# Editing a minibinder against a phage virion morphogenesis protein

The surface covered by the binder runs along the target's N-terminal helix, across an exposed β-strand and onto its C-terminal helix, taking in nearby helices and loops. The target is a phage virion morphogenesis protein from bacteria, or possibly one domain of it, and the binder is a 69-residue miniprotein.

Target sequence: MDRIDIQVDDREVQVALGRARQRLANTRPLMAGIASLMLETVEDAFDQERDPTTGAPWPRLSRRTIEQRSKAKKWPGRILQASGQLAVSVSSTHNDTSATVSTNKVYARIHQFGGPAGRGHKARLPERPYLGLGSRDKTAIVEQVEKHISLTG

Starting binder: QRFVERFRRRLNKNFPVFIEYDPNGGLELRLPFGFFIDLLLEALDELQEELDEAAAARAAEEEEEEEEQ

The predicted pose of the binder on its target:
Amino acid sequence: MDRIDIQVDDREVQVALGRARQRLANTRPLMAGIASLMLETVEDAFDQERDPTTGAPWPRLSRRTIEQRSKAKKWPGRILQASGQLAVSVSSTHNDTSATVSTNKVYARIHQFGGPAGRGHKARLPERPYLGLGSRDKTAIVEQVEKHISLTG
Amino acid sequence: QRFVERFRRRLNKNFPVFIEYDPNGGLELRLPFGFFIDLLLEALDELQEELDEAAAARAAEEEEEEEEQ
Repeated sequence: MDRIDIQVDDREVQVALGRARQRLANTRPLMAGIASLMLETVEDAFDQERDPTTGAPWPRLSRRTIEQRSKAKKWPGRILQASGQLAVSVSSTHNDTSATVSTNKVYARIHQFGGPAGRGHKARLPERPYLGLGSRDKTAIVEQVEKHISLTG
Repeated sequence: QRFVERFRRRLNKNFPVFIEYDPNGGLELRLPFGFFIDLLLEALDELQEELDEAAAARAAEEEEEEEEQ
């Protein structure tokens, strides 16, 4: 009696472990979900004007920049979205083993990292990251993994 | 519970997200999940070993109880 009950409980756990291993052999749906979460995080960074990794708001525009945009009738508006081309260029891809969010805009790098810009590198642009994952995003990704492998009974 | 917490700890401690330059001049946020798959499989192996050890200990206790005076 007790031995049979123990075997049934252990077998249910062994079945669950076997299913988890099988689910890990097919991770493409998981990658698709993760890629979607990563894209949403990047899009939210543009909408909220915040670093997705730290949550810190982006540096404000200088008065000169605001005056320049006002003359071009592009202010009021959003930081990094004077034309909107950087935000629109962001897309996600995935394969069986990876998820990626990317942009093909050459100027993407200087905004993400900040640093010297312009002719002869005489100007400096502040760091305004839009690529990154915060703690809530990482938690959401972990939850997707847990659902994919179904370790809860 | 303990399995979920151990799994989360491994992923959070070593969350392999990278920002890489795209050859065409852009930028990528990339999650190479193959590393995570290896960590997940290792965690499952450890759990299996713990279950096997517990089963062996339980069987030994049952044998000892059956031999009591």

All structures and outcomes here are model predictions, untested by experiment. Each variant is built from the working design, the best binder up to that point, and compared with it.

## 1. E28Q/R30K/L44I

These edits change Glu28 and Arg30 in the binder's second strand and Leu44 in its second helix. The starting binder cannot be placed reliably on the target, so their original contacts are unknown. Together, the edits are predicted to make it bind better, and all are kept.

Gln28 rests on target Thr100 and Ser102, Lys30 grazes target Met38, Ala99 and Thr100, and Ile44 lies against target Leu17, Ala20 and Arg21. Both strand and helix now have a defined seat, but no single edit can be credited.

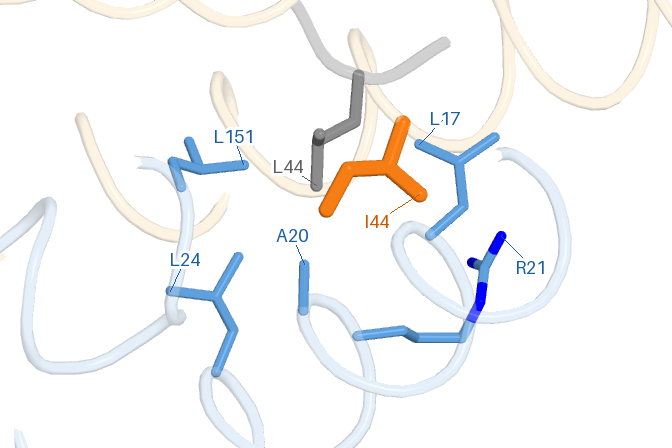
L44I near target Leu17, Ala20, Arg21 and Leu24, with the old side chain gray, the new one orange and target residues blue. The close-ups each come from a single predicted structure, whose polar contacts are dashed; a bond that most other predictions lack is treated as absent in the text.

## 2. L31F

Binder Leu31, in the second strand, contacts target Met38 and Ile141 and forms a backbone hydrogen bond with target Ala99. Modelled in complex, the L31F variant appears to be a stronger binder and becomes the working design.

Phe31 retains these interactions and also reaches target Met31 and Ile34, although binder Phe7 loses target Val145. The larger ring probably fills this hydrophobic pocket more completely.

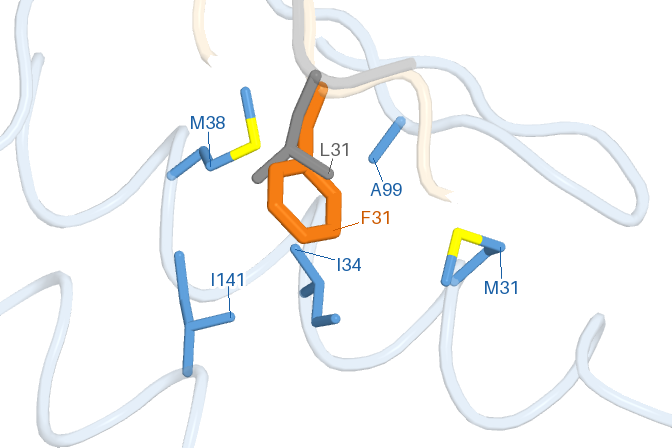
L31F among target Met31, Ile34, Met38, Ala99 and Ile141.

## 3. Q48E

Gln48, in the binder's second helix, hydrogen-bonds to target Gln14. Once Q48E is made, the predicted interaction is about as strong as before, and the edit is not retained.

Glu48 instead touches target Leu17 and forms a salt bridge with target Arg21. One polar interaction may simply compensate for the other.

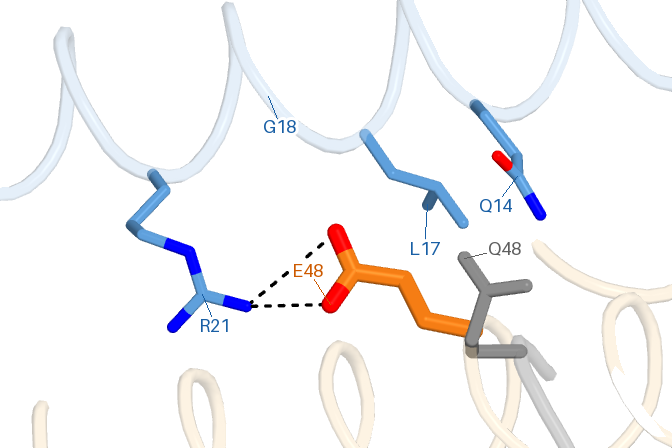
Q48E beside target Gln14, Leu17 and Arg21.

## 4. F7L/G26H/L27W

Binder Phe7, in the first helix, has no persistent partner here. In the second strand, Gly26 brushes target Thr103 and Asn104, while Leu27 bonds to the backbone of target Thr103 and nestles among Ala108, Arg109, Gln112, Phe113 and Leu131. As a result of F7L/G26H/L27W, predicted affinity decreases, and the variant is dropped.

The binder can no longer be positioned with confidence. Two bulky rings may crowd the start of the strand, though the edits cannot be separated.

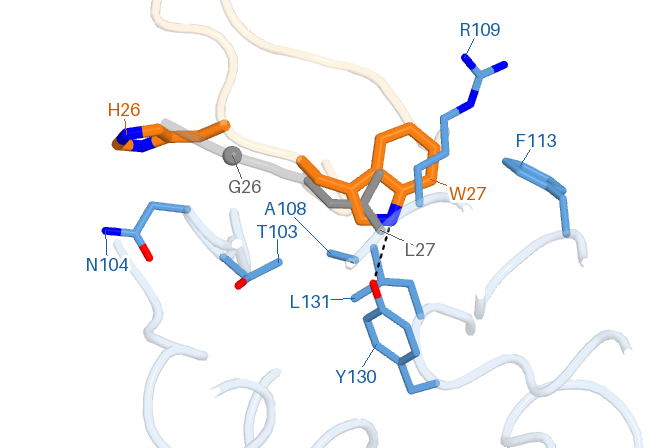
L27W and G26H with target Thr103, Asn104, Arg109, Phe113 and Leu131.

## 5. G26N/L41W/L51W

Binder Gly26 lightly contacts target Thr103 and Asn104; in the second helix, Leu41 meets target Leu24 and Leu51 meets target Val13. Compared with the working design, G26N/L41W/L51W is predicted to reduce affinity and is discarded.

Asn26 sits more firmly on the same partners, Trp41 adds target Arg21, and Trp51 extends over target Val8, Asp9 and Asp10, hydrogen-bonding to the last. However, binder Phe3 and Ile44 both lose target Leu17, so the added bulk may disturb existing packing.

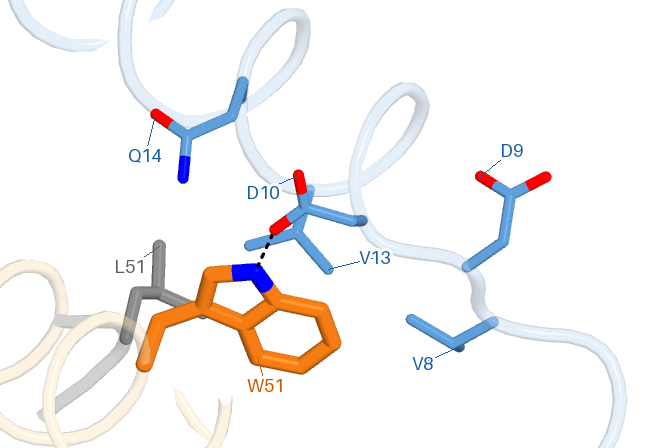
L51W near target Val8, Asp9, Asp10 and Val13, with the old binder superposed on the new pose.

## 6. L51A

This edit shortens binder Leu51, which lies against target Val13. Versus the working design, the L51A variant is probably an equally good binder in the model, and leucine stays.

Ala51 only skims target Asp10 and Val13, while binder Gln48 gains target Leu17. The leucine contact seems to contribute little.

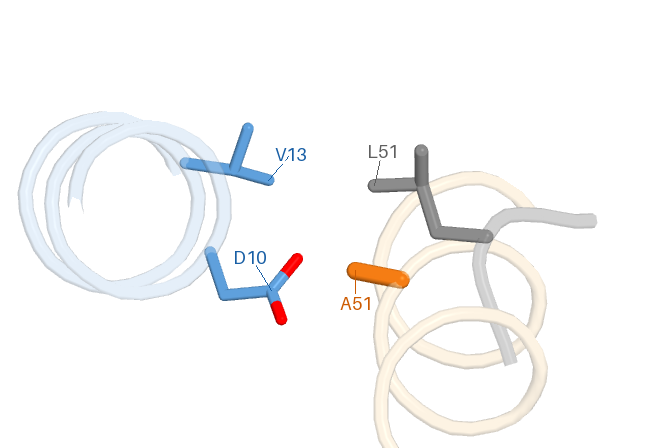
L51A next to target Asp10 and Val13.

## 7. F3W

Phe3, in the binder's first helix, touches target Leu17. F3W is expected to make the design bind better and is carried forward.

Trp3 covers both Ala16 and Leu17 of the target, though binder Arg8 loses target Glu146. The broader indole plausibly buries more of this nonpolar helix face, where alanine leaves room for a large ring.

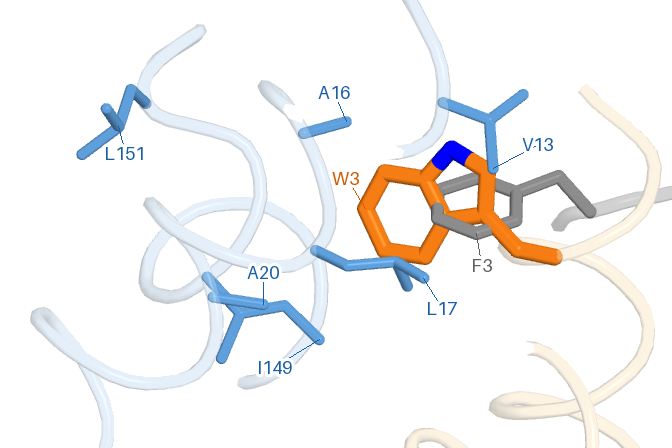
F3W with target Val13, Ala16, Leu17 and Ala20.

## 8. F7V/L29M/K30Y

Binder Phe7 now contacts target Ile149. Leu29, in the second strand, sits against target Met38, Leu131, Gly132 and Leu133 and bonds to the backbone of Val101; its neighbor Lys30 grazes target Met38, Ala99 and Thr100. The modelled F7V/L29M/K30Y variant seems a weaker binder and is set aside.

Val7 keeps its partner, Met29 adds packing with target Val101, and Tyr30 settles on target Thr100. Binder Trp3 trades target Ala16 for Ile149. These modest shifts do not explain the decline.

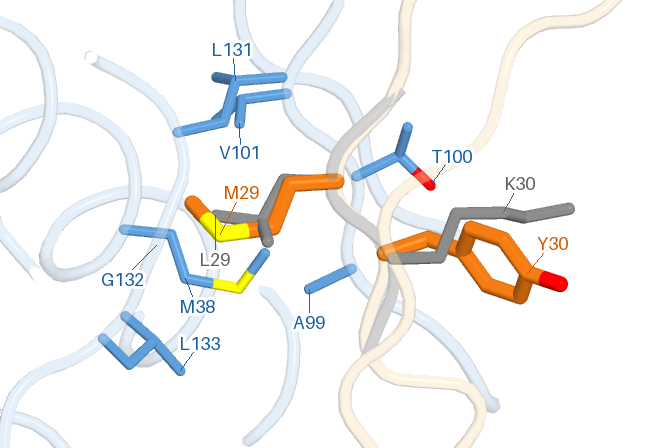
L29M and K30Y with target Met38, Thr100, Val101, Leu131 and Leu133.

## 9. L51A

Binder Leu51, still against target Val13, is shortened again, now with Trp3 present. With L51A in place, the computed interaction is preserved, and the working design stands.

Ala51 makes only glancing contact with target Asp10, Val13 and Gln14. A large side chain again appears dispensable here.

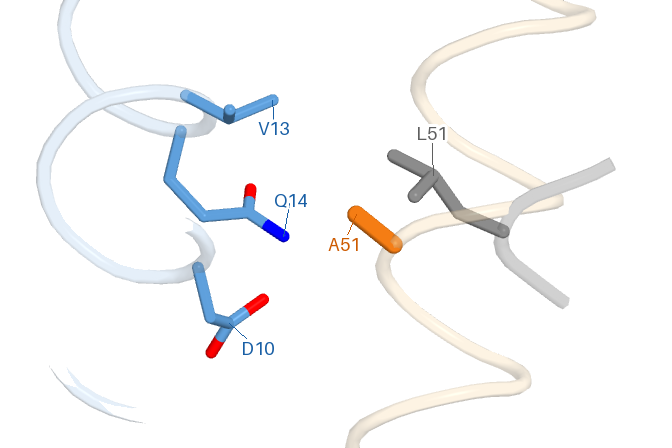
L51A facing target Asp10, Val13 and Gln14.

## 10. L41M

Binder Leu41 leans on target Leu24. Following L41M, predicted affinity falls, so leucine is retained.

Met41 touches target Arg21 as well as Leu24, so lost contacts do not account for the result. Compact, branched leucine may fit better than flexible methionine, in keeping with the decline of the variant carrying Trp41.

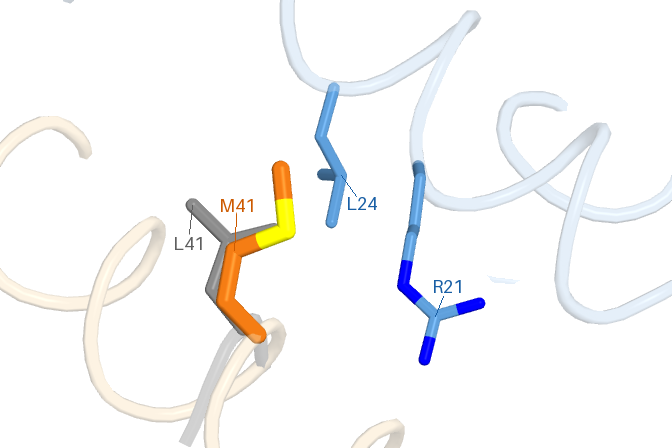
L41M against target Arg21 and Leu24.

## 11. L27I/I37M/L41P

Binder Leu27 occupies its site between target Ala108, Arg109, Gln112, Phe113 and Leu131. In the second helix, Ile37 brushes target Leu24, Thr27 and Thr97, and Leu41 contacts target Leu24. L27I/I37M/L41P is predicted to reduce affinity sharply and is rejected.

Ile27 keeps the same partners and backbone bond, Met37 remains peripheral, and Pro41 scarcely reaches target Leu24. Proline lacks the amide hydrogen needed within a helix, making it the likeliest cause, although it is not tested alone.

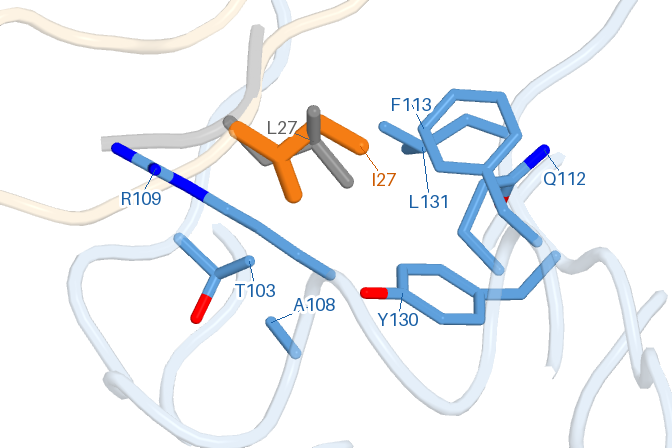
L27I with target Thr103, Ala108, Arg109, Gln112, Phe113 and Leu131.

## 12. N12E/P16D/D52E

Asn12, in the binder's first helix, grazes target Val142. Neither Pro16, in the following loop, nor Asp52, in the second helix, holds a lasting contact. Versus the working design, N12E/P16D/D52E is probably the stronger binder in the model, and all three edits are adopted.

Glu12 rests against target Val142, Asp16 has no regular partner, and Glu52 brushes target Gln14. Binder Arg8 regains target Glu146, and binder Phe15 gains target Leu133. Glutamate favors helices more than asparagine or aspartate does, so the benefit may be partly structural; individual contributions are unresolved.

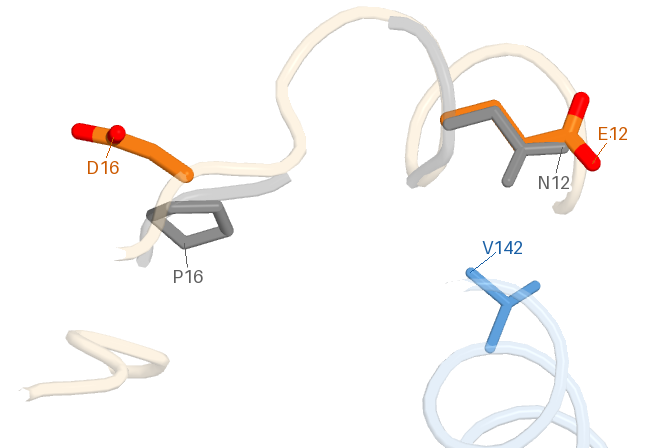
N12E and P16D, shown with target Val142.

## 13. F7Y/L51Y/R58E

Binder Phe7 contacts target Ile149 and Leu151, and Leu51 contacts target Asp10, Val13 and Gln14. Farther along the second helix, Arg58 forms a salt bridge with target Asp10. F7Y/L51Y/R58E makes the design bind worse in the prediction and is not kept.

Tyr7 and Glu58 lack stable partners, and Tyr51 retains only target Val13. A hydroxyl beside a hydrophobic patch and a charge reversal near aspartate could each contribute.

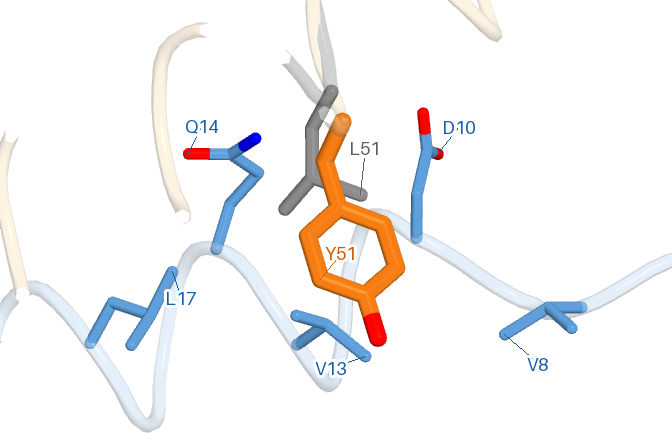
L51Y near target Asp10, Val13 and Gln14.

## 14. K30V

Binder Lys30 lies across target Thr100. Modelled with the target, the K30V variant seems no different as a binder, and lysine remains.

Val30 only skims target Met38, Ala99 and Thr100, while the backbone of binder Gly25 and Gly26 gains hydrogen bonds to target Arg109. The side chain at position 30 probably matters little to recognition.

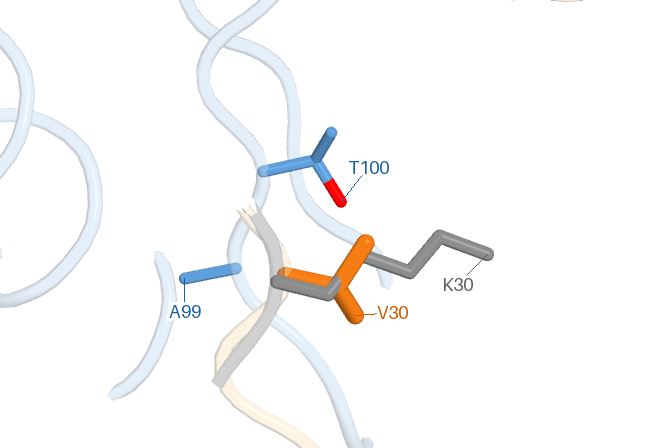
K30V beside target Ala99 and Thr100.

## 15. F7L

Binder Phe7, which touches target Ile149 and Leu151, is now changed to leucine on its own. Once F7L is made, the predicted interaction is strengthened, and the variant becomes the working design.

Leu7 keeps only target Ile149, but binder Trp3 gains target Ala20, Val4 gains target Glu146, and Phe33 gains target Leu24. The smaller side chain may let its neighbors settle closer. This also suggests that the strand edits caused the decline in variant 4.

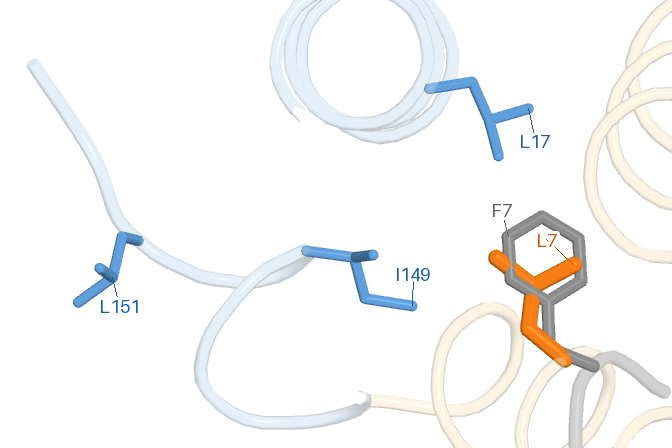
F7L among target Leu17, Ile149 and Leu151.

## 16. R8A/E12D/I19L

Binder Arg8 forms salt bridges with target Glu143 and Glu146 and, like Glu12, touches target Val142. Ile19, in the first strand, contacts target Leu131. After R8A/E12D/I19L, predicted affinity holds, and the edits are not carried forward.

Ala8 touches target Glu146 but cannot form salt bridges. Asp12 forms a salt bridge and a backbone hydrogen bond with target Lys138, and Leu19 adds target Gln112 and Phe113. Gains and losses may cancel, so Arg8 is not shown to be dispensable.

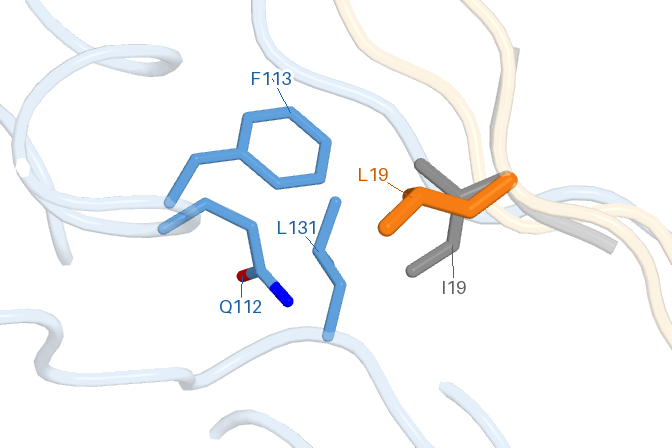
I19L with target Gln112, Phe113 and Leu131.

## 17. W3Y

Binder Trp3 now spans target Val13, Ala16, Leu17, Ala20 and Ser150. Relative to the working design, W3Y is predicted to lower affinity, and tryptophan stays.

Tyr3 no longer reaches target Ala20 or Ser150, and binder Leu7 loses target Ile149. As with phenylalanine, a single ring seems too small to cover this site.

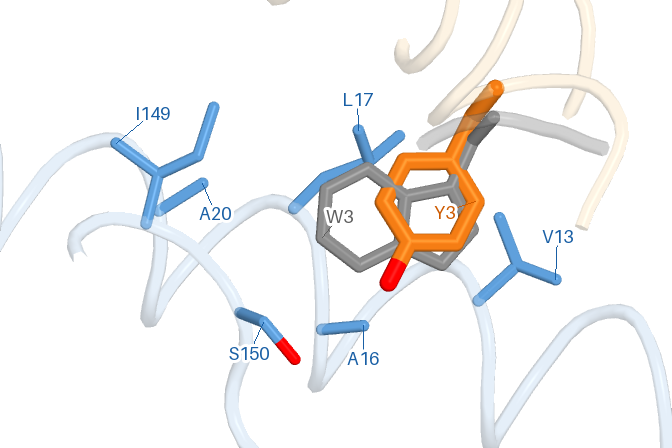
W3Y with target Val13, Ala16, Leu17, Ala20 and Ser150.

## 18. Q48E

Binder Gln48 now contacts target Gln14 and Leu17 and hydrogen-bonds to target Arg21. The Q48E variant is expected to bind about as well as the working design, which is left unchanged.

Glu48 keeps target Leu17, loses Gln14 and forms a salt bridge with Arg21. As in variant 3, the charge brings no evident benefit, perhaps because binder Asp45 already pairs with that arginine.

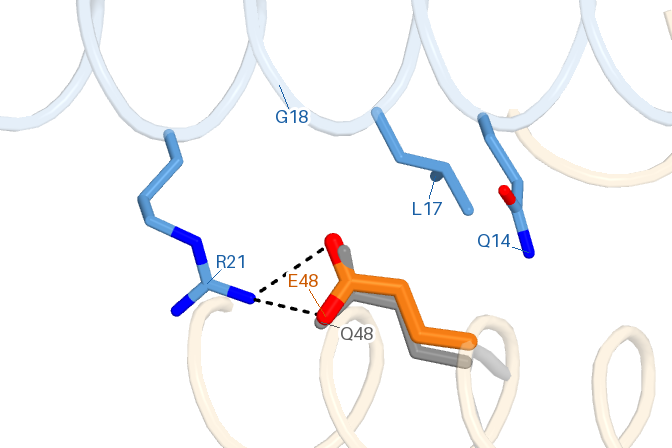
Q48E alongside target Gln14, Leu17 and Arg21.

## The final design

The best design overall is variant 15, carrying F3W/F7L/N12E/P16D/E28Q/R30K/L31F/L44I/D52E. It is predicted to bind far better than the starting binder, with a confidently modelled interface.

Final binder: QRWVERLRRRLEKNFDVFIEYDPNGGLQLKFPFGFFIDLLLEAIDELQEELEEAAAARAAEEEEEEEEQ

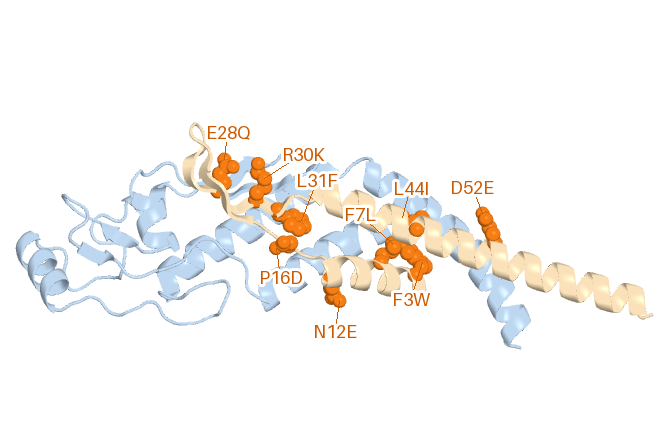
The whole final complex, with the target pale blue, the binder pale orange and side chains that differ from the start as orange spheres.

## What the target wants from a binder

The predictions favor a binder strand paired with the target's exposed strand, flanked by hydrophobic contacts to its helices. Binder Leu27, Leu29 and Phe31 bond to the backbone of target Thr103, Val101 and Ala99, respectively, while burying their side chains, and Phe33 and Gly34 continue the bonding at target Thr97. Phenylalanine is preferred to leucine at binder position 31, against target Ile34, Met38 and Ile141.

On the target's N-terminal helix, the predictions favor tryptophan at binder position 3 over either phenylalanine or tyrosine, and leucine over methionine at 41, with Ile44 and Leu47 covering target Leu17. On the C-terminal helix, they favor leucine over phenylalanine at binder position 7, supported by nonpolar Leu11 and Phe15.

Binder Arg8, Asp45, Arg58 and Glu61 complement target Glu143 and Glu146, Arg21, Asp10 and Arg3, respectively, though none is tested alone. Binder positions 30, 48 and 51 tolerate valine, glutamate and alanine, respectively, without predicted gain. Evidence from combined edits argues more tentatively against bulky rings at 26 and 27, proline within the second helix, and an acidic residue facing target Asp10. Throughout, extra contacts alone do not ensure better predicted binding.